Engineer: The target is the PCI domain of RPN6, a regulatory subunit of the Saccharomyces cerevisiae 26S proteasome: AFSYFFESFESYHNLTTHNSYEKACQVLKYMLLSKIMLNLIDDVKNILNAKYTKETYQSRGIDAMKAVAEAYNNRSLLDFNTALKQYEKELMGDELTRSHFNALYDTLLESNLCKIIEPFECVEISHISKIIGLDTQQVEGKLSQMILDKIFYGVLDQGNGWLYVYETPN

The starting design is a 64-residue minibinder: GLPAIFRSIFGFAGEEMVREVEENWDKLSKKQRKNIIDFLISVIKKEGPPDADEIIKELRKRFL

In silico complex, binder last:
């Protein structure tokens, strides 16, 4: 897998046209994004340290990818969001990558929320908010969306600021 | 098929990317599967051949 990347990359790199260089950068970005989606973070790190990557991808772009890959590997929503904001040009510059990095953030948020609520039958929204690092309105909104999408079964008690969690629907 | 389309877009790296999706499919959650398939479809729409609609339709039907 790794060697096939370099064969393709070398072919594009040896071309003298401007489109060939832009294509090589695009191939690298999309391949790294797909590997993050597949949770192949070690491969991402290996590619980012490779000589041909450094010759093609600007230093700041490499740092951006390292940051999101490390944040995703650590399941750190805070670090992931920080990386997306810090490297907005590099990660969010085109609509395709913007859409799919946002999808990764959403996946990470849902996973973290599910893990937080798993041991509870009833939990305070403020408790979840403190753990996840988002304000109570953001947490309530996402939990409501997850309930509507049937990611888990529950009821929000906005009056008391509680979430009731059920094992199954009726 | 799908490996050939991605090889035409990105060379051997494109073909390998598709094979890696296949090899890791069972390890992915439903949401992760949706994310990667949506990504592949997005790439085909942006960079793929003009007659790729049939492949996109098959991807959605088979994997989503």
């Amino acid at each position: 897998a790794f060697s096939y990347f370099f064969e393709s990359f070398e072919s594009y790199h040896n071309l003298t046209t401007h489109n060939s260089y832009e294509k090589a950068c695009q191939v690298l970005k999309y391949m790294l994004l797909s590997k993050i989606m597949l949770n192949l973070i070690d491969d991402v790190k290996n590619i980012l340290n490779a000589k041909y990557t450094k010759e093609t991808y600007q230093s700041r772009g490499i740092d951006a990818m390292k940051a999101v890959a490390e944040a995703y590997n650590n399941r750190s929503l805070l670090d992931f969001n920080t990386a997306l904001k810090q490297y907005e040009k590099e990660l969010m510059g085109d609509e395709l990558t913007r859409s799919h990095f946002n999808a990764l953030y959403d996946t990470l948020l849902e996973s973290n929320l599910c893990k937080i609520i798993e041991p509870f039958e009833c939990v305070e929204i403020s408790h979840i908010s403190k753990i996840i690092g988002l304000d109570t309105q953001q947490v309530e909104g996402k939990l409501s969306q997850m309930i509507l999408d049937k990611i888990f079964y529950g009821v929000l008690d906005q009056g008391n600021g509680w979430l009731y969690v059920y094992e199954t629907p009726n | 098929g799908l490996p050939a389309i991605f090889r035409s877009i990105f060379g051997f790296a494109g073909e390998e990317m598709v094979r890696e999706v296949e090899e890791n499919w069972d390890k992915l959650s439903k949401k992760q599967r949706k994310n990667i398939i949506d990504f592949l479809i997005s790439v085909i729409k942006k960079e793929g051949p003009p007659d790729a609609d049939e492949i996109i339709k098959e991807l959605r039907k088979r994997f989503l």

How does it sit?

Analyst: All structures and outcomes here are computed predictions, untested by experiment. The binder's helix 3 lays F39 against target Y30, L33, S34, M37, L96 and H100, while its K31 pairs with target D106 and E110. Helix 2 runs past target Y4, K35 and L38, and helix 1 sets F10 against target V27 and Y30. This is our first template, the design that edits are made on and compared with.

Engineer: What do F12→L and F39→L do in the binder?

Analyst: They are predicted to be tolerated, and the template stays. Binder position 12, in helix 2, switches from target Y4 to Y12. The smaller L39 loses target Y30 and L96 but keeps the rest of that largely hydrophobic patch, which may suffice.

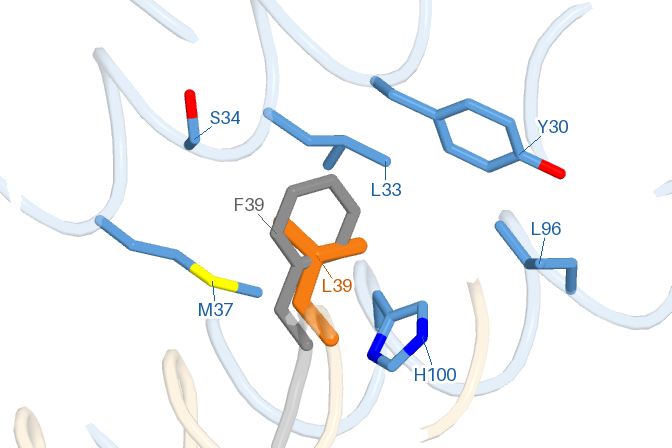
F39→L, with the old side chain gray, the new one orange, and target Y30, L33, S34, M37, L96 and H100 blue. Dashes in these pictures mark polar contacts in a single prediction; only those that persist from model to model count as bonds in the text.

Engineer: And F10→K?

Analyst: It ranks worse. The ring's contacts with target V27 and Y30 go, as does a backbone hydrogen bond to target S8. The pose shifts, and lysine reaches target F6 and E10. Its salt bridge to the latter apparently cannot replace the hydrophobic packing.

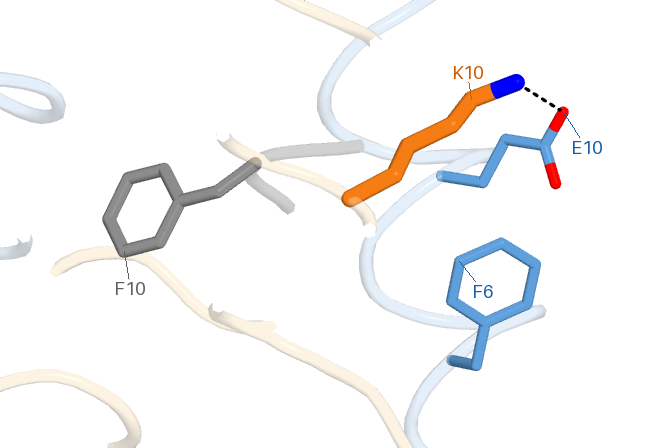
F10→K near target F6 and E10, with the old binder laid onto the new pose.

Engineer: What about G11→W, E20→A and L28→F?

Analyst: That design ranks far lower and cannot be placed reliably on the target. In the template, loop residue G11 grazes target S8 and Y12, E20 pairs with target K35, and loop residue L28 meets target L38. Crowded loops or the lost charge could be responsible, but no edit is isolated.

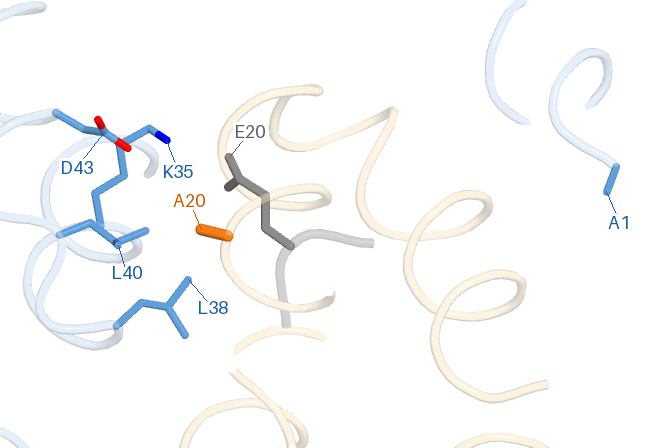
E20→A with target A1, K35, L38, L40 and D43.

Engineer: How does K31→N fare?

Analyst: It ranks about the same and is not kept. Salt bridges to target D106 and E110 give way to hydrogen bonds with target T107 and E110, suggesting that a neutral polar side chain can serve here.

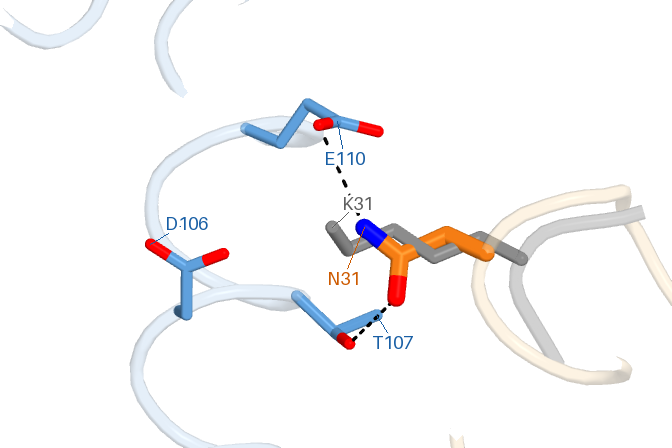
K31→N beside target D106, T107 and E110.

Engineer: This round combines F12→Y, M17→F and I36→L. What happens?

Analyst: The predicted effect is neutral, so the template stands. Binder Y12 still meets target Y4. In helix 2, F17 extends from target S34 to M31 and L38, while L36 in helix 3 keeps target M37 and trades S34 for L38. Losses elsewhere, including binder S42's hydrogen bond to target H100, may offset the added packing.

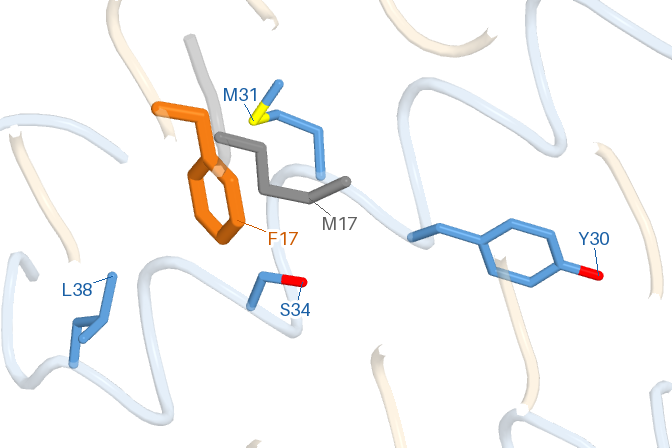
M17→F with target Y30, M31, S34 and L38.

Engineer: And V43→Y, in helix 3?

Analyst: It ranks level with the template, which stays. Tyrosine keeps target Y30 and adds L96, but binder F10 loses target V27 and Y30, so gain and loss may cancel.

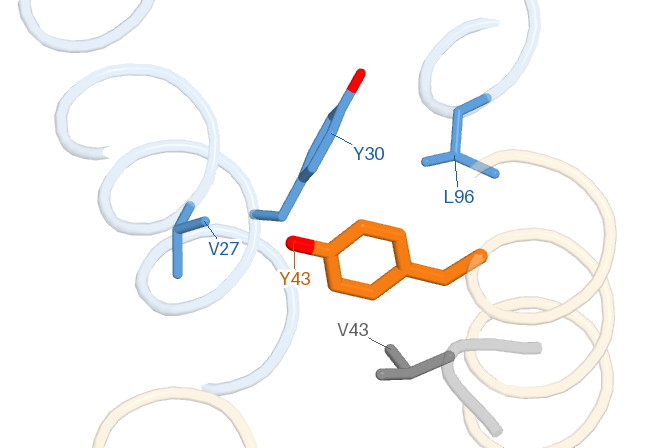
V43→Y near target V27, Y30 and L96.

Engineer: What does E16→W do?

Analyst: It is predicted to improve binding and gives the new template. This helix 2 position moves from target A1 to Y4, a plausible partner for an aromatic ring. Binder F10, I36 and V43 also gain target M31, L38 and L96 respectively, so the benefit may be spread across the interface.

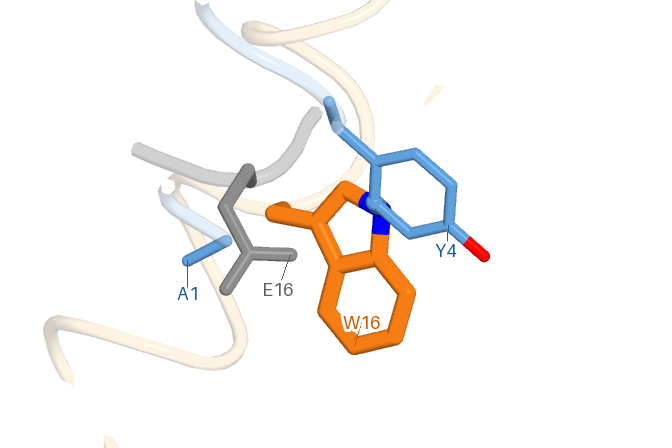
E16→W beside target A1 and Y4.

Engineer: What follows from F12→P, W16→E and V18→M?

Analyst: The design ranks slightly higher, and all three edits carry forward. The restored glutamate gives up target Y4 and now forms a salt bridge with target K35. Binder F12 was only brushing the target, and neither P12 nor M18 holds a lasting contact. Proline may suit the start of helix 2, but the credit cannot be divided.

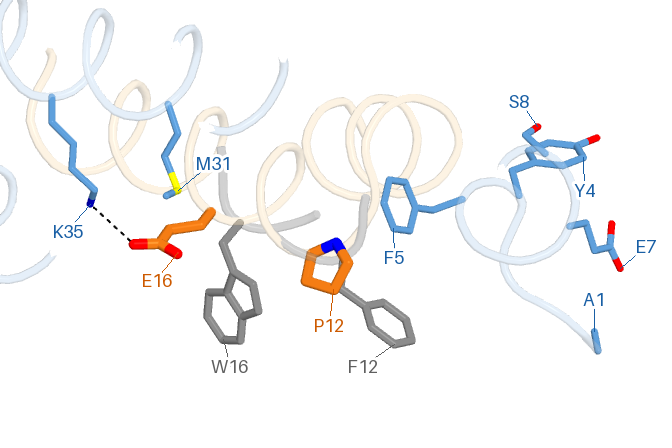
W16→E and F12→P with target A1, Y4, F5, E7, S8, M31 and K35.

Engineer: How about V43→L?

Analyst: The predicted effect is negative. Leucine touches target Y30 and L96 just as valine does, so its own contacts do not explain this. Elsewhere, binder F10 loses target V27 and binder M17 loses target Y30, which may contribute.

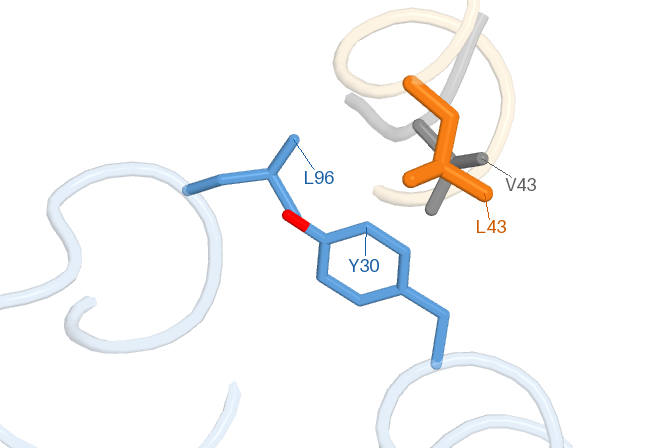
V43→L beside target Y30 and L96.

Engineer: And S8→Y, L28→V and I36→Y?

Analyst: Together they are predicted to be damaging. Binder position 8, in helix 1, stays off the interface, and V28 keeps target L38. Y36 retains target S34 and M37, adding L38 and a hydrogen bond to S34. However, binder E16 loses its salt bridge and binder V21 loses target L38, so the bulkier ring may be displacing helix 2.

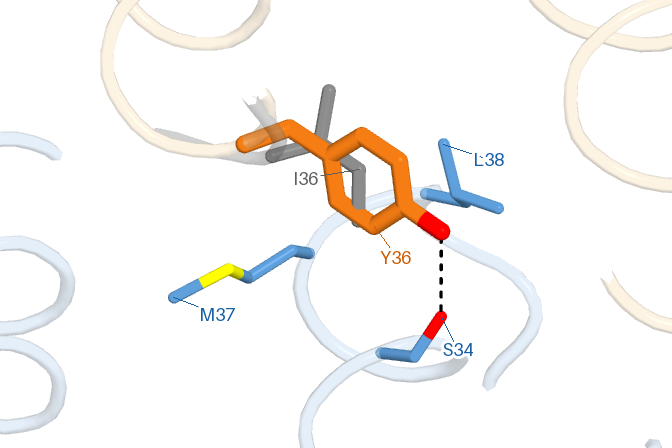
I36→Y with target S34, M37 and L38, the old binder overlaid on the new pose.

Engineer: What of S42→Y and K46→I, both in helix 3?

Analyst: They rank lower. Position 42 exchanges its hydrogen bond to target H100 for one to target E95, and I46 only skims target L96, where lysine rested. Binder E16's salt bridge also disappears. The original polar pair seems to fit better, though either edit could be responsible.

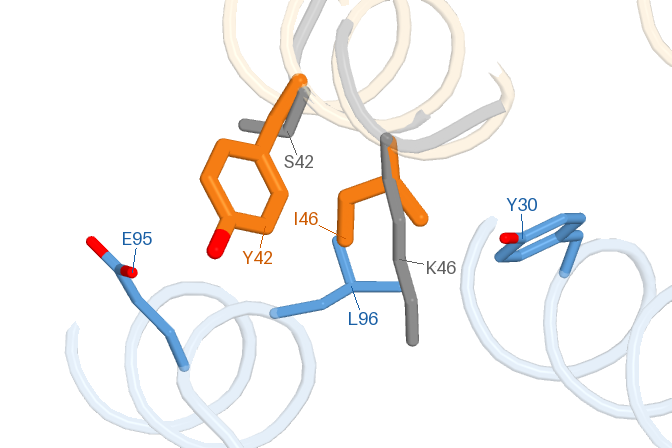
S42→Y and K46→I near target Y30, E95 and L96, the old binder overlaid on the new pose.

Engineer: How do I9→M, W25→F and V43→L compare?

Analyst: They are predicted to be tolerated, leaving the template unchanged. Binder M9 comes just within reach of target Y12, position 25 remains uninvolved, and L43 keeps target Y30 and L96. New backbone hydrogen bonds from binder F10 and G11 to target Y12 may compensate for the leucine, which ranks worse alone.

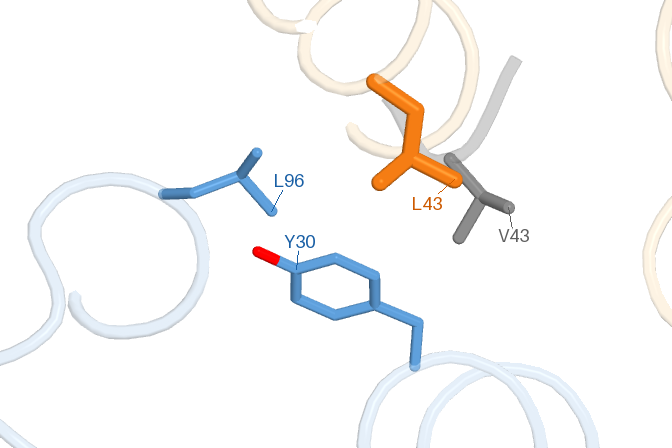
V43→L with target Y30 and L96.

Engineer: What about E20→D and Q32→E?

Analyst: The pair is predicted to be advantageous and enters the template. The shorter D20 retains the salt bridge to target K35, the contact with target L40 and the nearby like charge of target D43. In helix 3, where glutamine made only glancing contact, E32 gains a hydrogen bond to target N39 and a salt bridge with target R75. That charge pairing is a plausible cause, although neither edit appears alone.

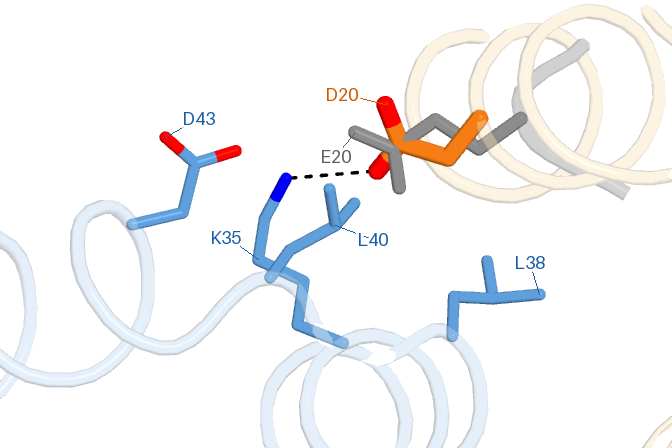
E20→D among target K35, L38, L40 and D43.

Engineer: And A13→W with V43→N?

Analyst: The ranking hardly moves, and neither is kept. In helix 2, tryptophan covers target V27, Y30 and M31, where alanine had little reach. But binder F10 and M17 lose target Y30, and the polar N43 scarcely meets it. Packing seems to be redistributed without a net gain.

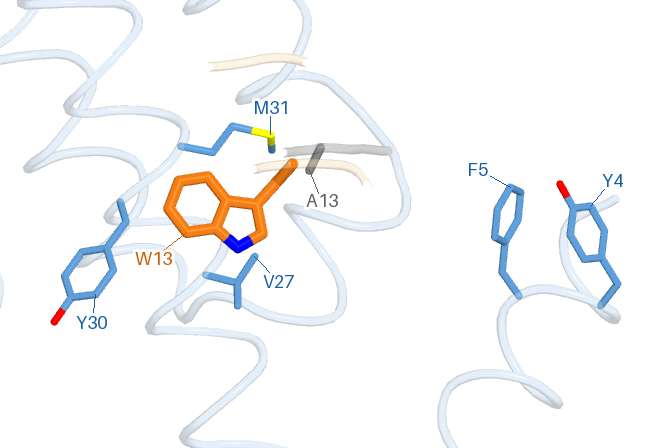
A13→W with target Y4, F5, V27, Y30 and M31.

Engineer: What do P12→F, D20→E and S42→E give?

Analyst: They are predicted to impair binding. In this template P12 rests against target Y4 and S8, whereas phenylalanine finds no stable partner. E20 keeps the aspartate's contacts, but binder E16 loses target K35. E42 trades the hydrogen bond to target H100 for contact with hydrophobic target L96, probably a poor match for a carboxylate. Any of these changes could matter.

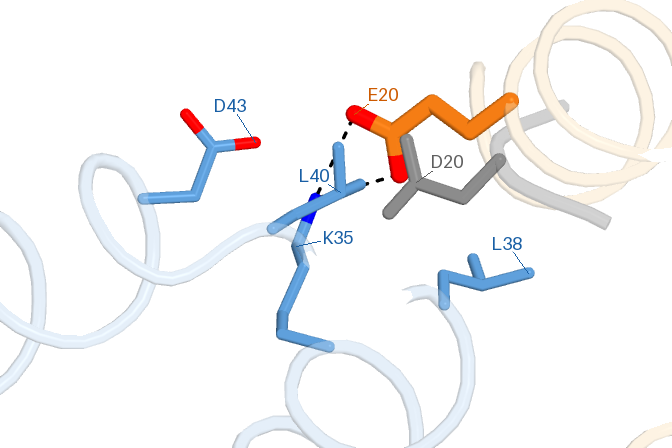
D20→E among target K35, L38, L40 and D43.

Engineer: Which design ranks best overall?

Analyst: The one carrying F12→P, V18→M, E20→D and Q32→E. It ranks far higher than the start and has a confidently predicted interface: GLPAIFRSIFGPAGEEMMRDVEENWDKLSKKERKNIIDFLISVIKKEGPPDADEIIKELRKRFL

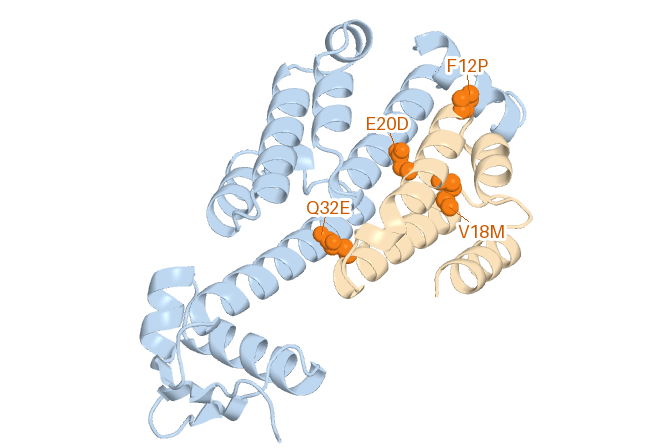
The final complex, with the target pale blue, the binder pale orange and side chains that differ from the start as orange spheres.

Engineer: So what does this target want from a binder?

Analyst: The predictions favor a hydrophobic core, with binder F10, M17, I36, F39 and V43 covering the surface around target Y30, S34 and M37, and binder V21 and L28 against target L38. Around it, they favor acids at binder 16 and 20 facing target K35, an acid at 32 facing target R75, serine at 42 for target H100, and proline at 12, though these preferences come from combined edits. Binder 16 also accepts tryptophan, and 31 accepts lysine or asparagine.

They disfavor lysine at binder 10, leucine alone at 43, and the combinations that enlarge 42 or put tyrosine at 36. The strongest warning is against bulky loop residues at 11 and 28 together with loss of the acid at 20. Larger side chains often gain contacts while their neighbors lose them, so judge each edit across the whole interface.